# Design review: an antibody Fv against a Bacillales mRNA interferase

## The target and its site

The target is an mRNA interferase from Bacillales, an enzyme that cuts messenger RNA; the sequence may be one domain of it.

Target sequence: MKRGDVYLADLSPVKGSEQGGKRPVVIIQNNTGNKYSPTVIVAAITGKINKAKIPTHVEIDADTYHLDMDSVILLEQIRTIDKKRLLERLTNLSEEKMKEVDNALAISVDLHPLT

The binder is an antibody Fv with a heavy chain (HC) and a light chain (LC), each numbered sequentially from its first residue.

Starting design: VH: QVQLQESGPGLVKPSETLSLTCTVSGGVVDYIFRRWGWIRQPPGKGLEWIGSILSKGKTDYNPSLKSRVTISVDTSKNQFSLKMNSMTAADTAVYYCARIIRIRNKKLGGRPSVYVLYWGQGTLVTVSS VL: QSALTQPPSVSGAPGQRVAISCTGSSANIGGGIIVHWYQQLPRTAPKLLIYGNSKRPSGVPDRFSGSQSGTSASLVITGLQPEDEADYFCQSYDSSLNVLVFGTGTKVTVL

Predicted structure:
């Protein structure tokens, strides 16, 4: 399990506007945590619908990544979950796509790049 | 990694029903967007698509086989199945279960891209008296 | 059932280039229909080799390439190697019948 991997995960139960059910998630936790921690930090992925583009969303192409549908990573829908919620590894995102994820994550949590 | 494994009888008598099961390991059948299918290959010949099923149960069958084919899903066992009635010698083939991708290609005007991502190992079914 | 037409066999020496054609109609290849390719090594199941006309799955060497134009598609193998000896099948989708359509298959022999 590495940062940038996409897994199918069971995110239920949830409340309100939280993203739940079986859905893809991307691993955004550092690889030391991925190796040693019983938990993992993820961002939820949802099917692409006619949503307004916002800076915390990252689009991923189904054909490029062998996904069941064109999708959007929601960097505002971050969770720490037990690794037991991970059901299946689906794919891994490219380095270029993870740079987009890093930017969206920084925006979502109000971080600035260190220069 | 996802693996698919066929199971069922290797010998079927003429006019009887073939029943095959595909067991999925390393992957999840119970996900609403997943499409699963069956493909066969007569010995020394080409490939023929039999049909597919979405995990919620919607099926698509090859029109030439539709009258005698049933594909079903058992999500509790992480399996899907093929039944084919009225088997004849012409149905002797290696039968493969499959993970099928169906998506729309935006660059080609939303035309469907449909392909087999993972193949099972295959099981020979012989129809003989 | 309709099929995509492929040559029955092609051959080449190690290091050479071979090309496999896949010919259909406007219903299954013409007009921008998407073509996929599978490799079937002797006594094994097929394996996805090229998808979306020209994309390679992880683990497929870059000496395999695919293209599509008009009612035809092509698989090219450069730097032919002994392990490339296999059957190769193209595949498209007929949206009017909702069926996967496979090519007739091509045996590649390495001399």
């Amino acid at each position: 399990m590495k940062r940038g991997d996409v897994y199918l995960a069971d995110l239920s139960p949830v409340k309100g506007s939280e993203q739940g059910g079986k859905r893809p998630v991307v691993i955004i936790q550092n690889n030391t945590g991925n190796k040693y921690s019983p938990t993992v930090i993820v961002a939820a992925i949802t099917g692409k619908i006619n949503k307004a583009k916002i800076p915390t969303h990252v689009e991923i192409d189904a054909d490029t990544y062998h996904l069941d549908m064109d999708s959007v990573i929601l960097l505002e829908q971050i969770r720490t979950i037990d690794k037991k919620r991970l059901l299946e590894r689906l794919t891994n995102l490219s380095e270029e796509k993870m740079k987009e994820v890093d930017n969206a994550l920084a925006i979502s949590v109000d971080l600035h790049p260190l220069t | 990694q996802v693996q698919l494994q066929e199971s069922g009888p290797g010998l079927v008598k003429p006019s009887e029903t073939l029943s095959l099961t595909c067991t999925v390991s390393g992957g999840v059948v119970d996900y609403i967007f997943r499409r699963w299918g069956w493909i066969r290959q007569p010995p020394g010949k080409g490939l023929e698509w039999i049909g597919s099923i979405l995990s919620k149960g919607k099926t698509d069958y090859n029109p030439s086989l539709k009258s005698r084919v049933t594909i079903s899903v058992d999500t509790s066992k992480n399996q899907f199945s093929l039944k084919m009635n009225s088997m004849t010698a012409a149905d002797t083939a290696v039968y493969y279960c499959a993970r099928i991708i169906r998506i729309r290609n935006k660059k080609l005007g939303g035309r469907p891209s449909v392909y087999v991502l993972y193949w099972g190992q295959g099981t020979l079914v012989t129809v003989s008296s | 059932q309709s099929a995509l037409t492929q040559p029955p066999s092609v051959s080449g020496a190690p290091g050479q280039r071979v090309a496999i054609s896949c010919t259909g109609s406007s219903a299954n290849i013409g007009g921008g229909i998407i073509v996929h390719w599978y490799q079937q090594l002797p006594r094994t199941a097929p394996k996805l080799l090229i998808y979306g006309n020209s994309k390679r799955p992880s683990g497929v060497p870059d000496r395999f390439s695919g293209s599509q134009s008009g009612t035809s598609a092509s698989l090219v193998i450069t730097g032919l190697q002994p392990e490339d000896e296999a059957d190769y099948f193209c595949q498209s989708y007929d949206s009017s019948l909702n069926v996967l359509v496979f090519g007739t298959g091509t045996k590649v022999t390495v001399l």

Everything here, structures and binding effects alike, was predicted by computation; nothing was measured.

The site combined an acidic loop, including target Asp61, Asp63, Asp68 and Asp70, with neighboring strands that offered Leu8, Lys22, Leu87 and Glu88. In the starting model, CDR-H1 covered the strands: HC Asp30 paired with Lys22, and HC Arg34 with Asp68 and Glu88. CDR-H3 lay along the loop, while LC Tyr51 and LC Lys55 reached Asp63.

## HC V28K, R99H, I103R and N105Y

This variant carried one edit in CDR-H1, V28K, and three in CDR-H3: R99H, I103R and N105Y. It was predicted to bind worse than the starting design, which remained the current lead. Val28 had nestled against target Leu8 and Leu87, Arg99 had formed a salt bridge with Asp68, and Ile103 had covered Ala62 and Asp63; Asn105 only grazed Asp63. The variant's modelled pose was too uncertain to read new contacts. Placing a charged Lys beside two leucines may have contributed, but the four edits were not separated.

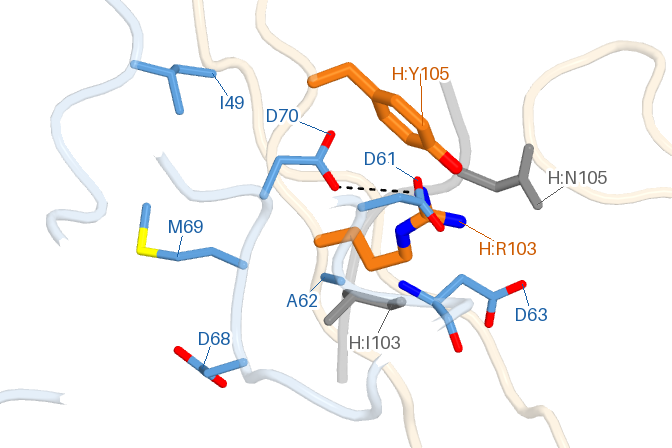
HC I103R and N105Y near target Ala62, Asp63 and Asp70, with old side chains gray, new ones orange and target residues blue. Here and below, any dashes link polar atoms that lie close in one sampled model; the discussion ignores those that don't recur across predictions.

## HC F33Y and I101P

Here the edits were F33Y in CDR-H1 and I101P in CDR-H3. The pair was predicted to improve binding, and both were carried forward in the new current lead. Tyr33 kept Phe33's contact with target Asp68 and Met69. Pro101 lost even the light touch Ile101 had made on His66 and Asp68. Nearby, Ile103 no longer rested on Asp63, Lys106 lost its salt bridge with Asp70, and Tyr115 its hydrogen bond to His66. These contacts do not explain the gain.

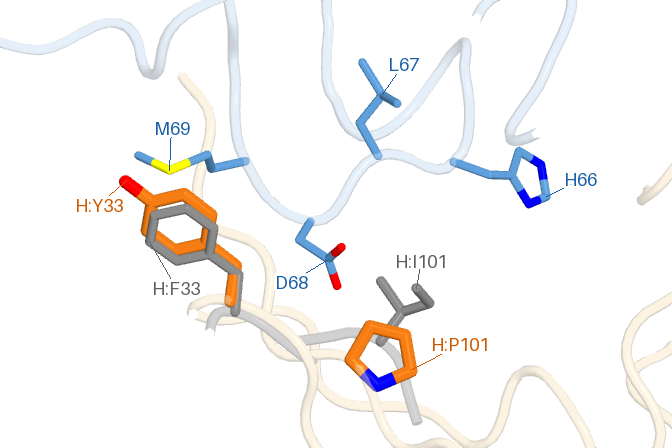
HC F33Y and I101P beside target His66, Asp68 and Met69.

## HC Y31N and N105H

The next variant combined Y31N in CDR-H1 with N105H in CDR-H3. It was predicted to bind far worse, so neither edit was kept. In the current lead, Tyr31 lay against target Leu8, Lys22 and Pro24, whereas Asn105 made only slight contact with Asp61, Asp63 and Asp70. The model gave no dependable placement for the altered side chains. With both edits made together, the cause stayed open.

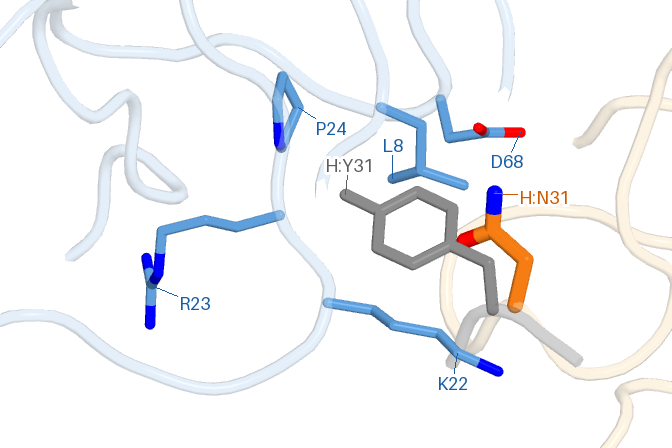
HC Y31N, laid onto the earlier design's pose, near target Leu8, Lys22 and Pro24.

## HC R34T, R102F and I103M with LC Y51T

Three HC edits, R34T in CDR-H1 and R102F and I103M in CDR-H3, were joined by Y51T in the LC framework. Together they were predicted to impair binding severely, and the current lead stood. Arg34 had formed salt bridges with target Asp68 and Glu88. LC Tyr51 had used its side chain to hydrogen-bond the backbone of Asp63 and had also engaged His66; Arg102 and Ile103 had made only light contacts. No trustworthy pose emerged for the variant. Losing the aromatic ring of LC Tyr51 against His66 may have mattered, though no edit was tested alone.

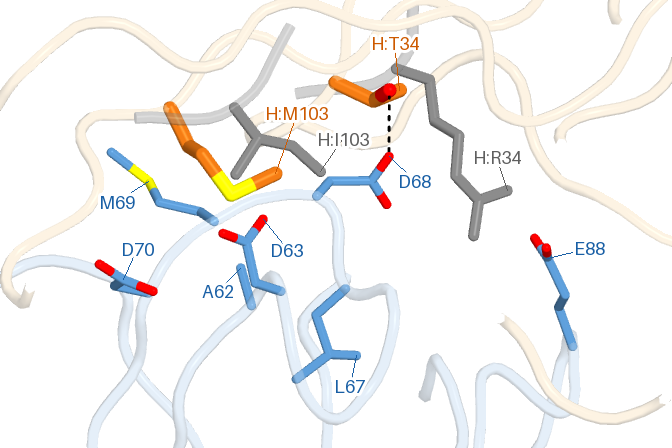
HC R34T and I103M near target Asp63, Asp68 and Glu88.

## HC P101L, I103V, N105S and Y115R

All four edits fell in CDR-H3: P101L, I103V, N105S and Y115R. This variant was predicted to bind far better and became the current lead, with every edit carried forward. Leu101 now rested on target His66 and Asp68, where Pro101 had made no steady contact. Val103 settled on Ala62 and Asp63, and Ser105 hydrogen-bonded Asp61 and Asp70. Arg115 replaced Tyr115's faint touch on His66 with a hydrogen bond, and also bonded the backbone of Asp63 and formed a salt bridge with that residue.

Around them, HC Val2 reached Glu88, and the backbones of Arg104 and Lys106 bonded Asp68 and Asp70. Some contacts were given up, including Arg34's salt bridge with Asp68. Arg115's positive charge plausibly suited the acidic loop, but the gain belongs to the set.

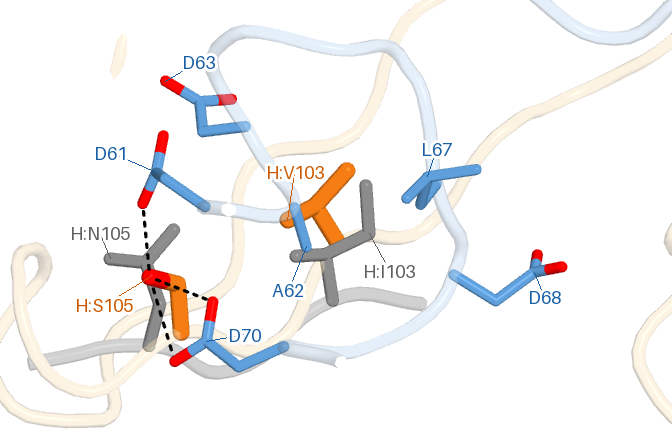
HC I103V and N105S along target Asp61, Ala62, Asp63 and Asp70.

## HC R104D and R115S

Two CDR-H3 arginines were replaced, by R104D and R115S. The variant was predicted to bind far worse, and the current lead was unchanged. Arg104's backbone bond with the backbone of target Asp68 disappeared, leaving Asp104 just brushing Asp70. Ser115 made no steady contact, so Arg115's links to Asp63 and His66 were gone. The whole pose shifted: HC Val2 and Leu101 lost their contacts, while Arg34 regained a salt bridge with Asp68. A new negative charge beside an acidic loop is a likely contributor, although R115S was present too.

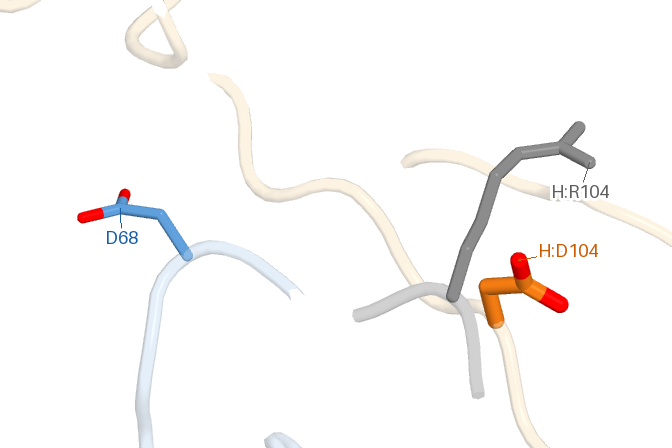
HC R104D beside target Asp68.

## HC Y33G, L101V and L108V with LC Y51E

This variant trimmed three HC side chains, with Y33G in CDR-H1 and L101V and L108V in CDR-H3, and added Y51E in the LC framework. It too was predicted to bind far worse, and nothing was carried forward. Tyr33 had covered target Asp68 and Met69, Leu101 had met His66 and Asp68, and Leu108 had leaned on Asp63. LC Tyr51 had hydrogen-bonded the backbone of Thr64 and rested on Thr64 and His66. The new pose could not be modelled with confidence. Exchanging LC Tyr51's ring for a negative charge near Asp63 may have hurt, but the edits cannot be ranked.

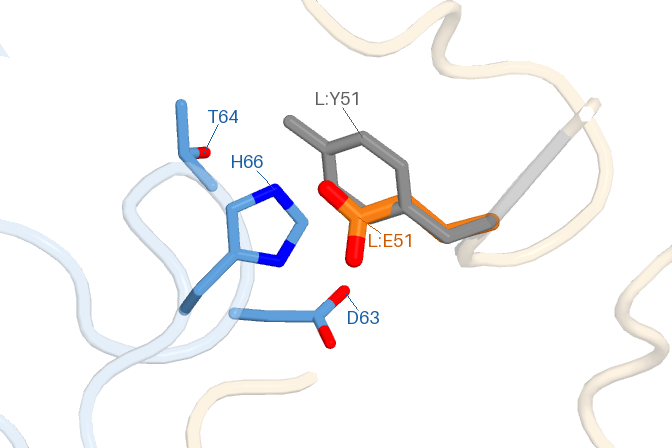
LC Y51E, laid onto the earlier design's pose, near target Asp63, Thr64 and His66.

## HC K106R

A single CDR-H3 edit, K106R, was tested next. Predicted binding was about the same, and Lys106 stayed in the current lead. Both residues bonded target Asp70 through their backbone. That may be why exchanging one positive side chain for another changed so little.

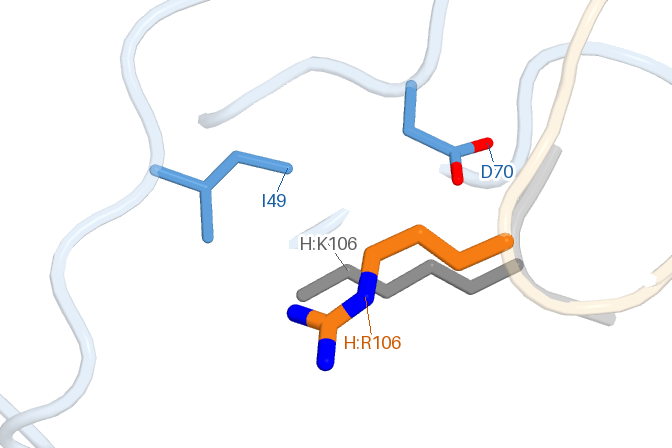
HC K106R near target Ile49 and Asp70.

## HC L101W and S113G

Both edits, L101W and S113G, lay in CDR-H3. The variant was predicted to impair binding strongly, leaving the current lead in place. Trp101 did find contacts: it rested on target Ala62, His66 and Leu67 and hydrogen-bonded Leu67's backbone. But Gly113 lost Ser113's hydrogen bond to Asp63, HC Val2 and Val103 lost their contacts with Glu88 and Asp63, and Arg104 lost its backbone bond with Asp68. New polar links, including a salt bridge from Arg34 to Asp68, did not compensate in the prediction. Trp's bulk may have disturbed its neighbors, though S113G could share the blame.

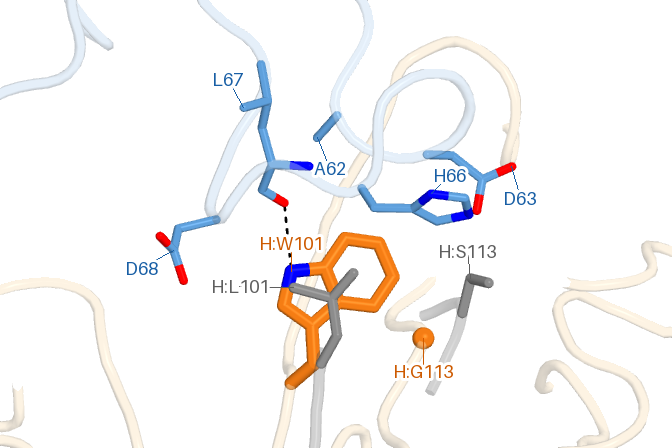
HC L101W and S113G near target Asp63, His66 and Leu67.

## LC P57Q

P57Q, in CDR-L2, was made alone. It was predicted to bind better and was carried forward into a new current lead. Pro57 had made no steady contact, whereas Gln57 hydrogen-bonded target His66. LC Lys55 lost a hydrogen bond to Thr64 in exchange. The likely reason is simple: Gln has a polar side chain that can hydrogen-bond, and Pro does not.

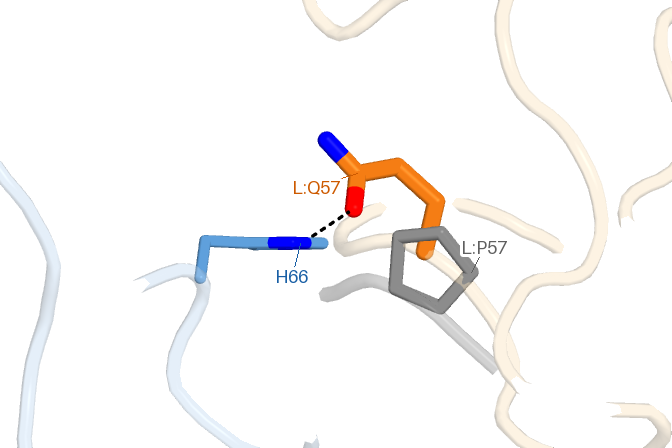
LC P57Q beside target His66.

## HC G26K and R104H

G26K in CDR-H1 was paired with R104H in CDR-H3. Predicted binding was about the same, and neither edit was adopted. Lys26 brushed target Glu88 much as Gly26 had. His104 kept the backbone bonds with the backbones of Asp68 and Asp70, which may explain the tolerance for a different side chain.

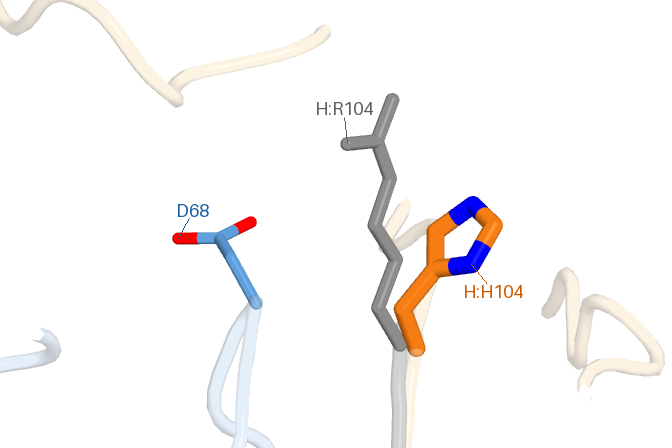
HC R104H beside target Asp68.

## HC R34F and K107S

This variant joined R34F in CDR-H1 to K107S in CDR-H3. It was predicted to improve binding, and both edits entered the new current lead. Arg34 had paired with target Glu88; Phe34 instead lay against Leu8, Glu88 and Leu90. HC Arg99 now formed a salt bridge with Glu88, while Val28 lost its contact with Leu8. Ser107 replaced Lys107's contact on Asp61 with a hydrogen bond. Phe's greasy ring plausibly suited the two leucines, but K107S may also have helped.

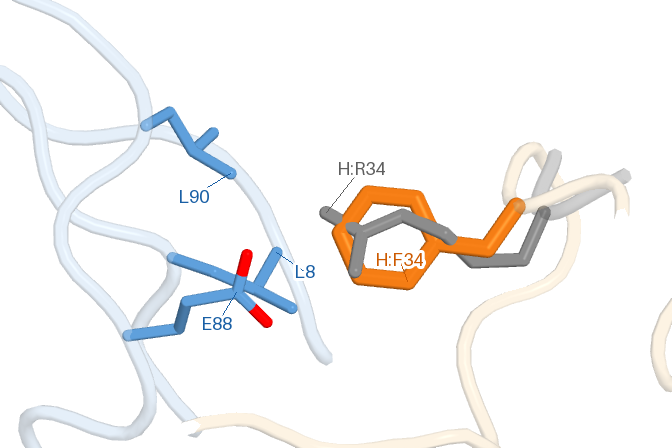
HC R34F against target Leu8, Glu88 and Leu90.

## HC G26R and K106M

The edits were G26R in CDR-H1 and K106M in CDR-H3. No meaningful change in binding was predicted, so the current lead was retained. Arg26 still only skimmed target Glu88, and Met106 kept the backbone bond to Asp70. HC Val2 lost its contact with Glu88, without a visible penalty. As with K106R, the retained backbone bond may account for the tolerance.

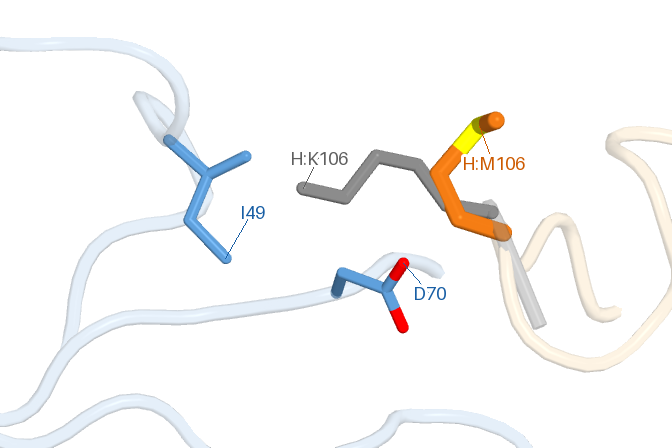
HC K106M near target Ile49 and Asp70.

## HC R104G with LC G32S

R104G in CDR-H3 was combined with G32S in CDR-L1. Predicted binding again held level, and neither edit was carried forward. Gly104 kept the backbone bond with target Asp68 but lost the one with Asp70 and the contact with Met69. LC Ser32, like Gly32, made no steady contact. The surviving backbone bond may have been enough at HC position 104.

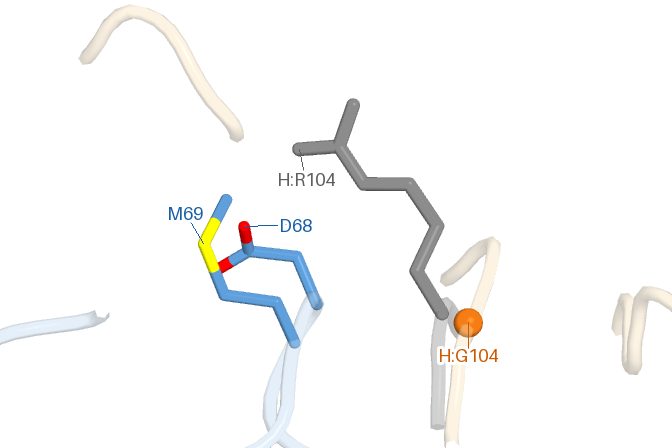
HC R104G near target Asp68 and Met69.

## HC Y31T

Y31T changed one CDR-H1 residue. It was predicted to bind about as well as the current lead, which kept Tyr31. Thr31 merely skimmed target Leu8 and lost Tyr31's contact with Lys22. HC Val28 and Tyr33 moved onto Leu8, and Tyr33 also reached Pro24, though it left Met69; Phe34 lost Leu8 and Val2 lost Glu88. The new neighboring contacts may have offset the smaller side chain.

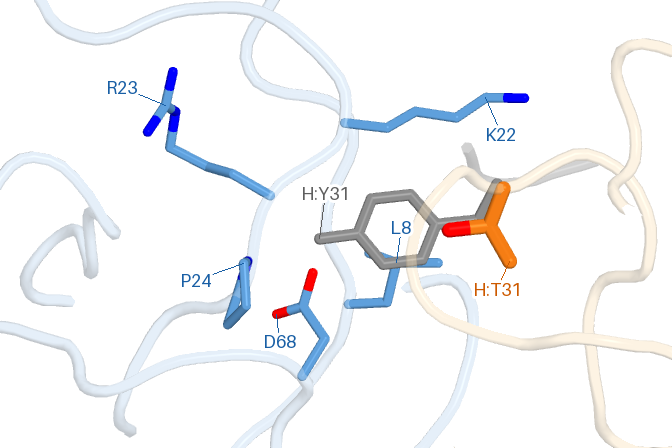
HC Y31T near target Leu8, Lys22 and Pro24.

## HC F34R, L101S and Y118F with LC G52P

F34R in CDR-H1, L101S and Y118F in CDR-H3, and G52P in CDR-L2 were tried together. The variant was predicted to bind far worse, and none of its edits was kept. Arg34 restored a salt bridge with target Glu88 but gave up Phe34's contacts with Leu8 and Leu90. Ser101 lost Leu101's hold on His66 and Asp68, and Phe118 lost a faint touch on Leu90; LC Pro52 still grazed Asp63. HC Val103 and Arg104 also lost loop contacts. Small, polar Ser probably could not replace Leu's greasy surface, but the edits were not isolated.

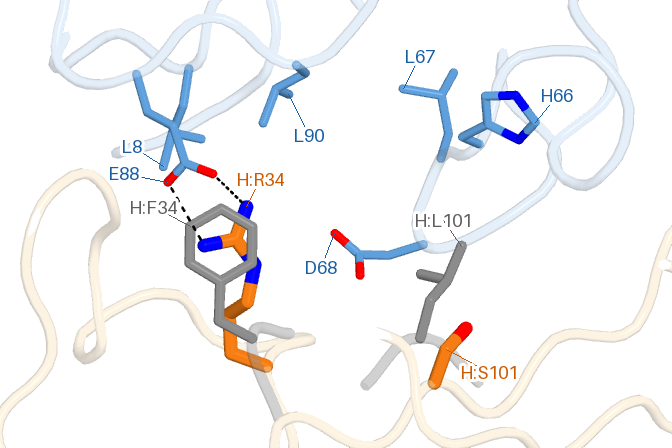
HC F34R and L101S near target Leu8, His66, Asp68 and Glu88.

## The best design

The overall best was the variant that introduced HC R34F and K107S. Relative to the start, it carried HC F33Y, R34F, I101L, I103V, N105S, K107S and Y115R, plus LC P57Q. It was predicted to bind far better than the starting design, with a confidently modelled interface.

Final design: VH: QVQLQESGPGLVKPSETLSLTCTVSGGVVDYIYFRWGWIRQPPGKGLEWIGSILSKGKTDYNPSLKSRVTISVDTSKNQFSLKMNSMTAADTAVYYCARILRVRSKSLGGRPSVRVLYWGQGTLVTVSS VL: QSALTQPPSVSGAPGQRVAISCTGSSANIGGGIIVHWYQQLPRTAPKLLIYGNSKRQSGVPDRFSGSQSGTSASLVITGLQPEDEADYFCQSYDSSLNVLVFGTGTKVTVL

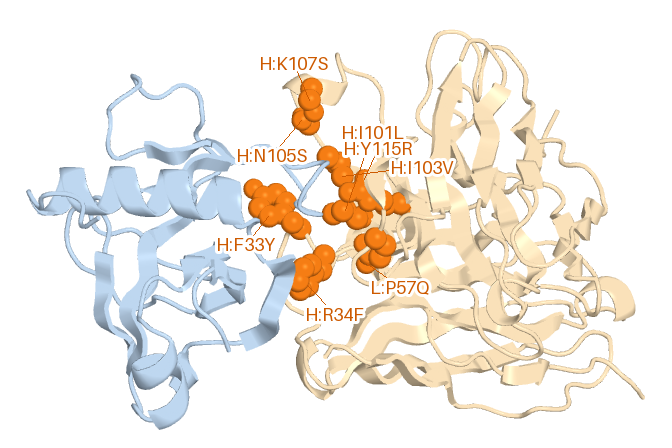
The whole final complex, with the target pale blue, the binder pale orange and the side chains changed from the start as orange spheres.

## What this target wants from a binder

Against the strands, the predictions favored an aromatic side chain at HC 34, where Phe met Leu8 and Leu90. Tyr at HC 33 served well over Asp68 and Met69. Tyr31 was replaceable by Thr; the poor result with Asn came alongside another edit.

Along the acidic loop, they favored Leu at HC 101, with Trp, Val and Ser all appearing in weaker combinations, and small, greasy Val at HC 103. Ser at HC 105 and 107 supplied hydrogen bonds, and Arg at HC 115 matched Asp63. At HC 104 and 106 the backbone bonds seemed to matter more than the side chain, though Asp at 104 looked risky.

From the LC, the predictions favored keeping Tyr51 and placing Gln at 57 to meet His66; only the Gln was tested alone. The main things to avoid were added negative charge near the loop and the loss of several loop contacts at once.